The target is a bacterial DUF5069 domain-containing protein.

Target sequence: MTHAPAPDLRTAFPRAGRVKLGDFVWIARLADKVRAQQAGTIGDYTAYCEVSHGFLERCGVTPEVFTALIRSGASDEELVRYFAMHVDPQRRDAANRWVLVDNAEDLREQEREEGEPPA

Starting antibody Fv, with heavy chain (HC) and light chain (LC) each numbered sequentially: VH: EVQLVESGGGLVQPGGSLRLSCAASGYSFSAYNMNWVRQAPGKGLEWVGMIYHSSGTARYNQKFKDRFTISVDKSKNTLYLQMNSLRAEDTAVYYCARRKPRGADNHFAYWGQGTLVTVSS VL: DIQMTQSPSSLSASVGDRVTITCRASKTVFYFLAWYQQKPGKAPKLLIYSDNKVSSGVPSRFSGSGSGTDFTLTISSLQPEDFATYYCQQHRYRTRTFGQGTKVEIK

Co-folded model of the target and the binder:
Amino acid sequence: MTHAPAPDLRTAFPRAGRVKLGDFVWIARLADKVRAQQAGTIGDYTAYCEVSHGFLERCGVTPEVFTALIRSGASDEELVRYFAMHVDPQRRDAANRWVLVDNAEDLREQEREEGEPPA
Amino acid sequence: EVQLVESGGGLVQPGGSLRLSCAASGYSFSAYNMNWVRQAPGKGLEWVGMIYHSSGTARYNQKFKDRFTISVDKSKNTLYLQMNSLRAEDTAVYYCARRKPRGADNHFAYWGQGTLVTVSS
Amino acid sequence: DIQMTQSPSSLSASVGDRVTITCRASKTVFYFLAWYQQKPGKAPKLLIYSDNKVSSGVPSRFSGSGSGTDFTLTISSLQPEDFATYYCQQHRYRTRTFGQGTKVEIK
């Protein structure tokens, strides 16, 4: 299976943080940003922002491991499989809550900006 | 272009109150969090607080949270800082500030010119 | 509660010098560090954010580096317009904190 192409985040938006891959929020957005970083097309986005660090920490997955998965060409399906295998439901639920509840206001700001044309 | 213009500064006695305004233009006001930052004469920068525009929820530097209130008026594209129980150490230039689009949060790419508040008897 | 400590508090340098300013965070901020330039009577200007991303319109002689707790702003060849005060700022946490500033003066 070929890896997913890197998005160009200089001209497009990453997937929204509430978009799920498998039972996990945030992974879709993080994958877009890390793929773009490796391709040199991330623009002003930061791959491992504060929300990303908190999400991964609760999952027990390091940024180094996630970067390695993306560098190896992992597809969205392979990311789903990795997280489903390595992150128990209690950790998953805590990570999802970190994004959807603890960072709800930041998530709403991202959604409002990315639903509007750039200024 | 993005423009931020502060106003409402001036001379006020200790114990007094003052409301600062920041008029915003050149962007979708509701899409961005807004911040207040101050600078006492000859001193460094100090973050005062921020407001999530869409929800109206504010967060404060703990130093100020009992005396200062941040709010927005969506119909006027204006950010406010209400300052109560003012002290001499509140003398400073007050700036409003906003982050870059598409980027990491919590940095300040756009600044107004500032408005001076002097607290003196 | 993150404290940001800059070094030095001031320095004197000549046009053409390489200038290095450091910033230390009391806890890791990973790479969420910004640098600002401020001239007297003016608002701060963002130079660098997210450690090493250069803001639009900033000359290439400015660069940022470091990670975690220790960060550096470098001006590779100081120009007359670079005499100013420089501030670091962590932008990892919702409570934003600035360093105390470093004044760069003409020798």
């Amino acid at each position: 299976m070929t890896h997913a192409p890197a998005p160009d985040l200089r001209t497009a938006f990453p997937r929204a943080g509430r978009v799920k891959l498998g039972d996990f929020v945030w992974i879709a957005r993080l994958a877009d940003k890390v793929r773009a970083q490796q391709a040199g097309t991330i623009g002003d986005y930061t791959a491992y922002c504060e929300v990303s660090h908190g999400f991964l920490e609760r999952c027990g997955v390091t940024p180094e491991v996630f970067t390695a998965l993306i560098r190896s060409g992992a597809s969205d399906e392979e990311l789903v499989r990795y997280f489903a295998m390595h992150v128990d439901p209690q950790r998953r639920d805590a990570a999802n809550r970190w994004v959807l509840v603890d960072n709800a206001e930041d998530l709403r700001e991202q959604e409002r900006e990315e639903g509007e044309p750039p200024a | 272009e993005v423009q931020l213009v502060e106003s409402g500064g001036g001379l006020v006695q200790p114990g007094g109150s003052l409301r600062l305004s920041c008029a915003a233009s050149g962007y979708s006001f509701s899409a961005y969090n807004m911040n207040w930052v101050r600078q006492a004469p000859g001193k460094g920068l100090e973050w005062v607080g921020m407001i999530y525009h869409s929800s109206g929820t504010a967060r404060y530097n703990q130093k100020f949270k009992d005396r200062f209130t941040i709010s927005v008026d969506k119909s006027k594209n204006t950010l406010y800082l209400q300052m109560n129980s003012l002290r001499a150490e509140d003398t400073a230039v007050y700036y409003c500030a906003r982050r870059k689009p598409r980027g990491a949060d919590n940095h300040f790419a756009y600044w107004g010119q500032g408005t001076l508040v002097t607290v003196s008897s | 509660d993150i404290q940001m400590t800059q070094s030095p508090s001031s320095l004197s340098a000549s046009v053409g010098d390489r200038v290095t300013i450091t910033c230390r965070a009391s806890k890791t901020v990973f790479y969420f560090l910004a640098w600002y330039q401020q001239k007297p009577g003016k608002a701060p200007k963002l130079l660098i954010y997210s450690d090493n991303k250069v803001s639009s319109g900033v000359p290439s002689r400015f660069s940022g580096s470091g990670s975690g707790t220790d960060f550096t702003l470098t001006i590779s060849s100081l120009q007359p317009e670079d005499f100013a005060t420089y501030y670091c700022q962590q932008h990892r946490y919702r409570t934003r904190t600035f360093g105390q500033g470093t004044k760069v003066e003409i020798k």

Every structure and outcome here is a computed prediction, and none comes from a binding assay.

## Step 1: HC 54 and 99

We begin with HC S54→G/R99→K, and the pair is disfavored by the calculation. It removes a side chain from CDR-H2 and changes the form of a positive charge in CDR-H3. Neither version is placed reliably on the target, so we have no contacts to explain the result.

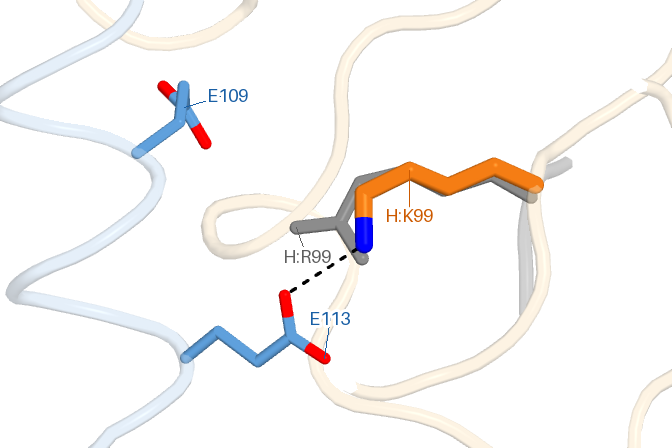
HC R99→K near target E109 and E113, with the old side chain gray, the new one orange and target residues blue. Here and below, any dashes link polar atoms that lie close in one sampled model; some don't hold up in repeat predictions, and the text doesn't count them.

## Step 2: HC 99

Next is HC R99→K alone, which comes out behind the starting design in the prediction. The placement remains uncertain, but we learn that keeping the charge does not make lysine equivalent to arginine here.

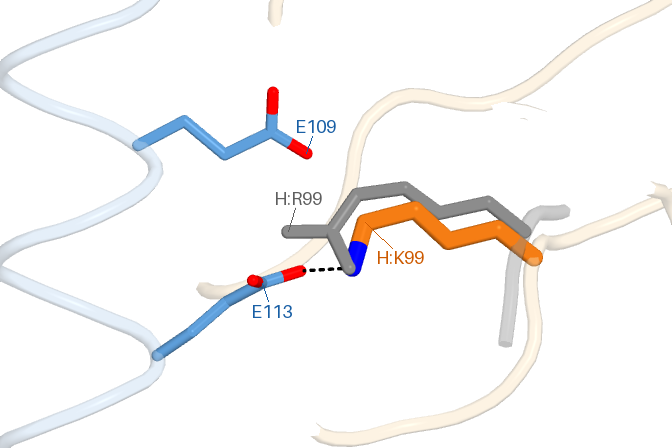
HC R99→K with target E109 and E113.

## Step 3: HC 52 and LC 31

HC Y52→H/LC Y31→F is disfavored by the calculation. One tyrosine, in CDR-H2, becomes a smaller ring, while the other, in CDR-L1, loses its hydroxyl. With no dependable binding geometry, we cannot separate their effects.

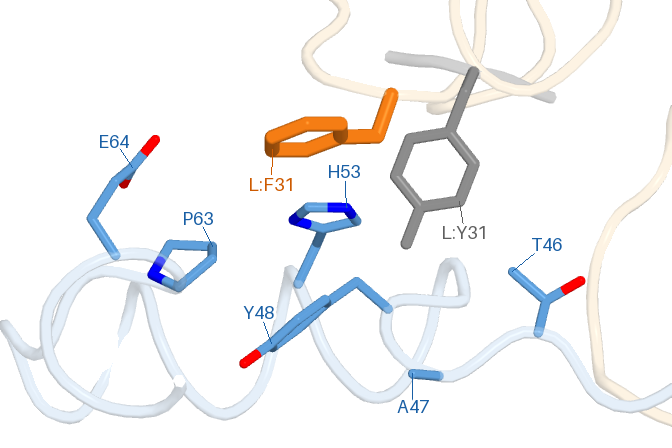
LC Y31→F with target T46, Y48 and H53 among its neighbors.

## Step 4: HC 52

With HC Y52→K, the design comes out behind in the prediction. A flexible, charged chain replaces the aromatic ring, and the model still cannot settle where the antibody sits.

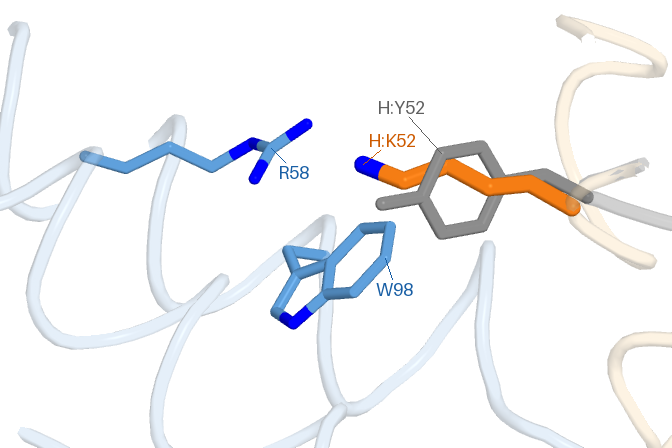
HC Y52→K near target R58 and W98, with the old binder laid onto the new pose.

## Step 5: HC 57 and 105

The calculation disfavors HC T57→E/D105→N. These replacements add a negative charge to CDR-H2 and remove one from CDR-H3. Again, there are no trustworthy contacts to interpret.

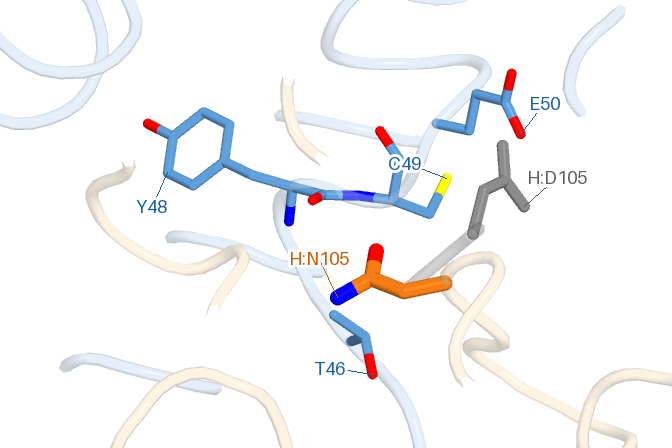
HC D105→N near target T46, Y48, C49 and E50, with the old binder superimposed on the new pose.

## Step 6: HC 55 and 57

HC S55→D/T57→N comes out behind in the prediction. Two small hydroxyl side chains in CDR-H2 give way to an acid and an amide, and the docking stays too uncertain to say why that hurts.

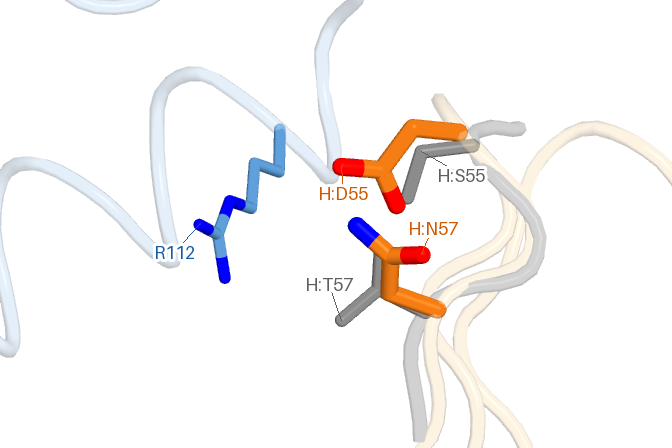
HC S55→D/T57→N near target R112, with the old binder overlaid on the new pose.

## Step 7: HC 101 and LC 92

Now take HC P101→E/LC R92→K, a combination disfavored by the calculation. CDR-H3 loses a rigid proline and CDR-L3 trades one base for another, without producing a credible interface. The starting design remains the running best.

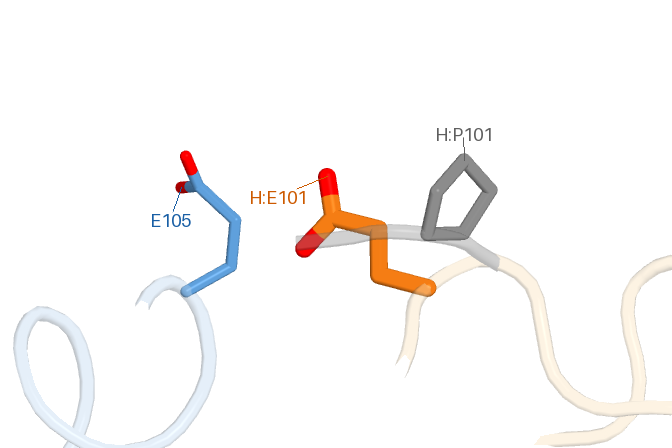
HC P101→E near target E105, with the old binder laid onto the new pose.

## Step 8: HC 32

HC Y32→L is favored by the calculation and becomes the running best. Where the antibody had no reliable placement, we now see this CDR-H1 leucine resting against target E109 and E113, one helical turn apart.

Why put leucine beside acids? Glutamate has a hydrocarbon stem beneath its charged tip, and leucine may fit against those stems more easily than the larger tyrosine.

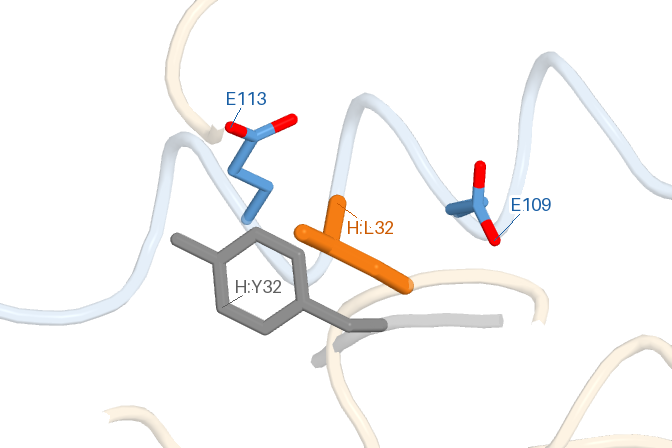
HC Y32→L with target E109 and E113.

## Step 9: HC 32 and 101

HC L32→S/P101→Y comes out far behind the running best in the prediction. Before, the leucine lay against target E109 and E113, and the proline grazed E113. Afterward, the placement is uncertain again. Lost nonpolar surface or a reshaped CDR-H3 could be responsible, and this pair cannot tell us which.

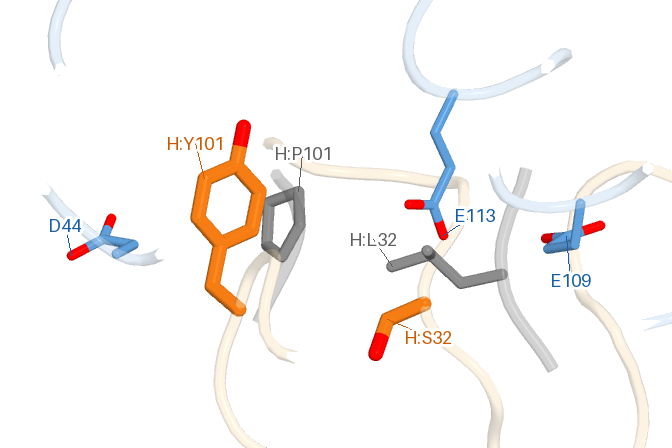
HC L32→S/P101→Y with target D44, E109 and E113.

## Step 10: HC 105

HC D105→E comes out about level in the prediction. The aspartate only brushed target T46, C49 and E50, whereas the longer glutamate hydrogen-bonds to target Q110. That bond brings no clear gain, perhaps because a negative charge still sits in acidic surroundings. We keep the aspartate.

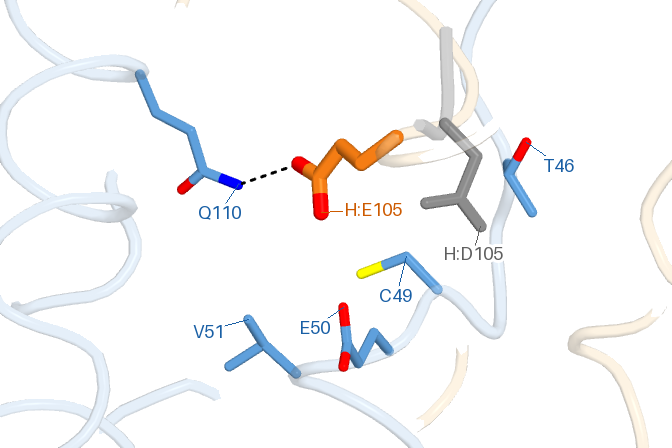
HC D105→E with target T46, C49, E50 and Q110.

## Step 11: HC 54 and LC 92

The calculation favors HC S54→A/LC R92→F, and both replacements join the running best. HC A54 leans on target R112, as the serine did. In CDR-L3, the arginine made only slight contact with target E50, while the phenylalanine lies against both E50 and H53.

Elsewhere, HC A31 gains contact with target R112 and HC T57 with target E105, and LC F32 shifts from target E50 to T46. The new ring plausibly covers its patch better than a flexible arginine, though neither replacement is tested alone.

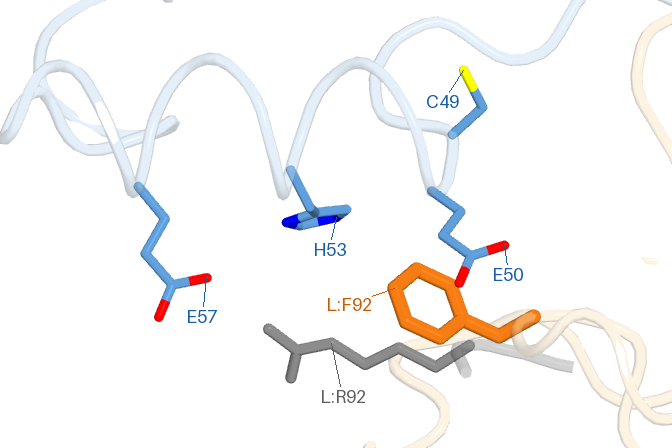
LC R92→F with target C49, E50, H53 and E57.

## Step 12: HC 52

We return to HC Y52→K, and in this background it is strongly disfavored by the calculation. The tyrosine lay across target E105 and D106 and hydrogen-bonded to D106. With lysine, the model loses its reliable placement.

You might expect a positive charge to suit those acids. The likelier reading, consistent with the earlier lysine and histidine variants, is that this site needs tyrosine's broad ring and the reach of its hydroxyl.

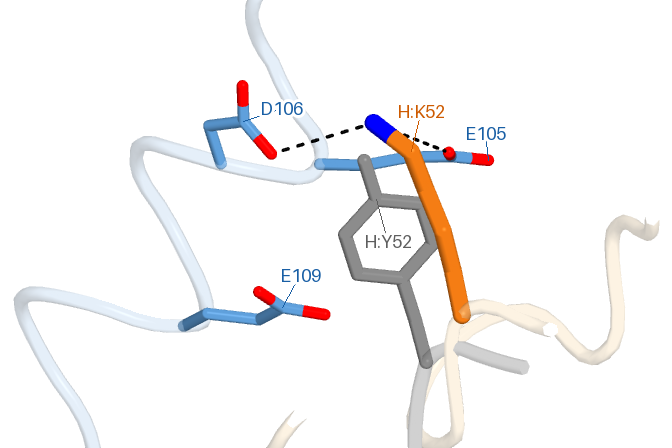
HC Y52→K with target E105, D106 and E109.

## Step 13: HC 31 and 32

HC A31→G/L32→H comes out behind in the prediction. The alanine sat against target R112 and E113, but glycine only skims them and E109. Histidine keeps the leucine's contact with target E113 and adds a backbone hydrogen bond to E109, while HC T57 loses its contact with target E105. Looser packing may outweigh the new bond, although we cannot assign the loss to either replacement.

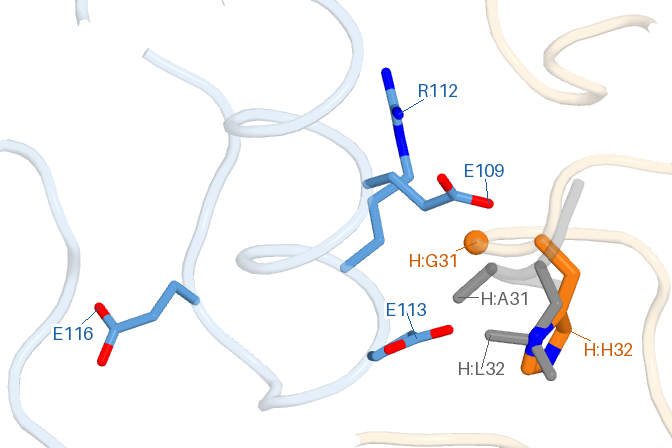
HC A31→G/L32→H with target E109, R112, E113 and E116.

## Step 14: LC 94

LC R94→K is favored by the calculation, so it carries forward. The CDR-L3 arginine hydrogen-bonded to target N103 and the backbone of target D102. Lysine keeps the N103 bond and forms salt bridges with target E50 and D106. HC A104 also gains a backbone-to-backbone hydrogen bond with target D44.

Lysine's compact charged tip seems to fit between these acids better. Notice that the same exchange was disfavored at HC 99, so the choice of base depends on the site.

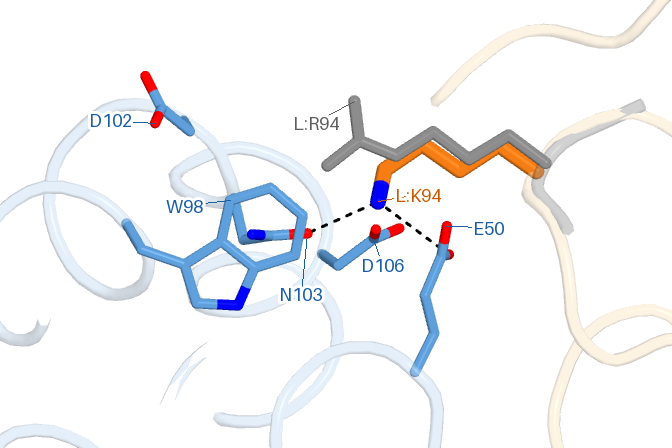
LC R94→K with target E50, D102, N103 and D106.

## Step 15: LC 30 and 95

With LC F30→Y/T95→L, the design comes out ahead in the prediction, and we keep both replacements. The CDR-L1 tyrosine rests on target H53 just as phenylalanine did, and LC 95 has no persistent target contact before or after.

Framework residue LC Y49 now presses against target D44, while HC D105 comes close to the like charges of target D106 and E109. These mixed changes do not clearly explain the gain or show which replacement supplies it.

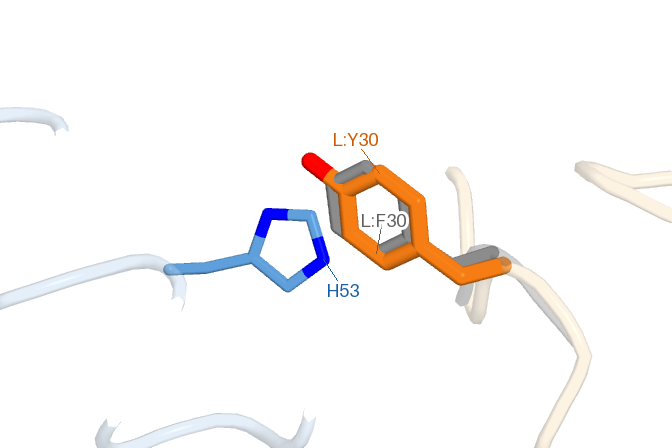
LC F30→Y with target H53.

## Step 16: HC 101

HC P101→S comes out far behind in the prediction. The proline made only glancing contact with target E113, and serine forms a hydrogen bond to target D44. HC H53 and A54 also gain backbone hydrogen bonds to target E109, and HC H53 meets target R112. However, HC N33 loses its hydrogen bonds to target E109, and HC A31 loses target R112.

Proline probably matters by holding CDR-H3 in shape, which would also fit the setbacks when glutamate or tyrosine replaced it alongside other changes.

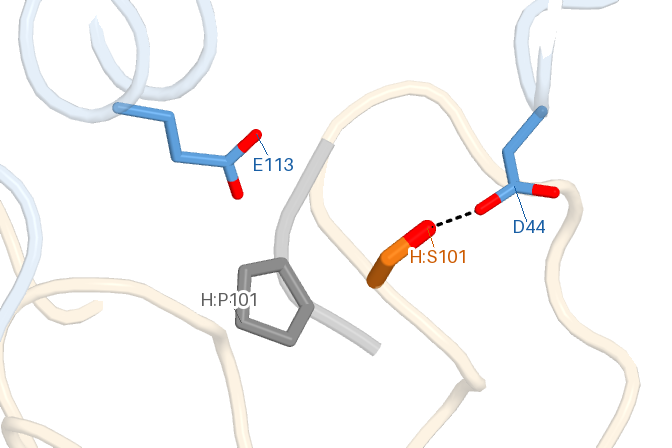
HC P101→S with target D44 and E113.

## What this target wants from a binder

The overall best is the design from step 15, carrying HC Y32→L/S54→A and LC F30→Y/R92→F/R94→K/T95→L. It comes out far ahead of the start in the prediction, with a confidently modelled interface.

Final sequence: VH: EVQLVESGGGLVQPGGSLRLSCAASGYSFSALNMNWVRQAPGKGLEWVGMIYHASGTARYNQKFKDRFTISVDKSKNTLYLQMNSLRAEDTAVYYCARRKPRGADNHFAYWGQGTLVTVSS VL: DIQMTQSPSSLSASVGDRVTITCRASKTVYYFLAWYQQKPGKAPKLLIYSDNKVSSGVPSRFSGSGSGTDFTLTISSLQPEDFATYYCQQHFYKLRTFGQGTKVEIK

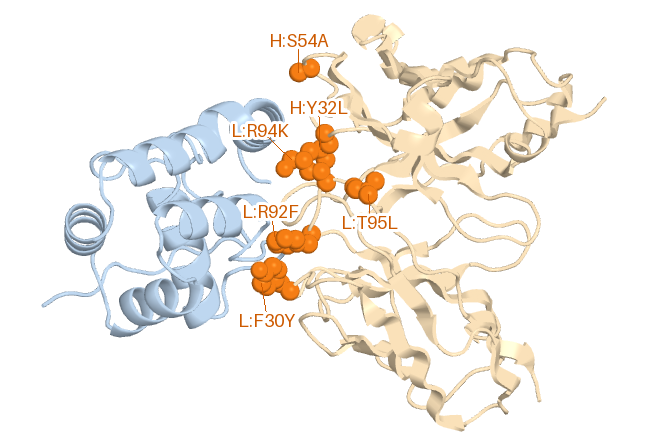
The final complex, with the target pale blue, the binder pale orange and side chains that differ from the start as orange spheres.

Along the target helix bearing E105, D106, E109, R112 and E113, the predictions favor close packing with well-placed hydrogen bonds. That means leucine at HC 32, small alanines at HC 31 and 54, and tyrosine at HC 52. HC N33 hydrogen-bonds to target E109, and HC S55 and T57 to target E105.

The modelled interface pairs target acids with specific bases: HC R99 with E113, HC K100 with D44, and LC K94 with E50 and D106. HC R102 reaches the target backbone at L9 and A12 and lies against target F13 and Y45.

Across target T46 to H53, the favored design uses aromatic rings at LC 30, 32 and 92. LC Y49, S50 and K53 add hydrogen bonds to the target loop from G43 to T46, though these residues, like several other partners, are never varied.

The predictions argue against replacing HC P101, putting lysine at HC 52 or 99, or trading the nonpolar HC 31 and 32 pair for glycine and histidine. On this acidic surface, they reward a charge or hydrogen bond when the surrounding fit is preserved.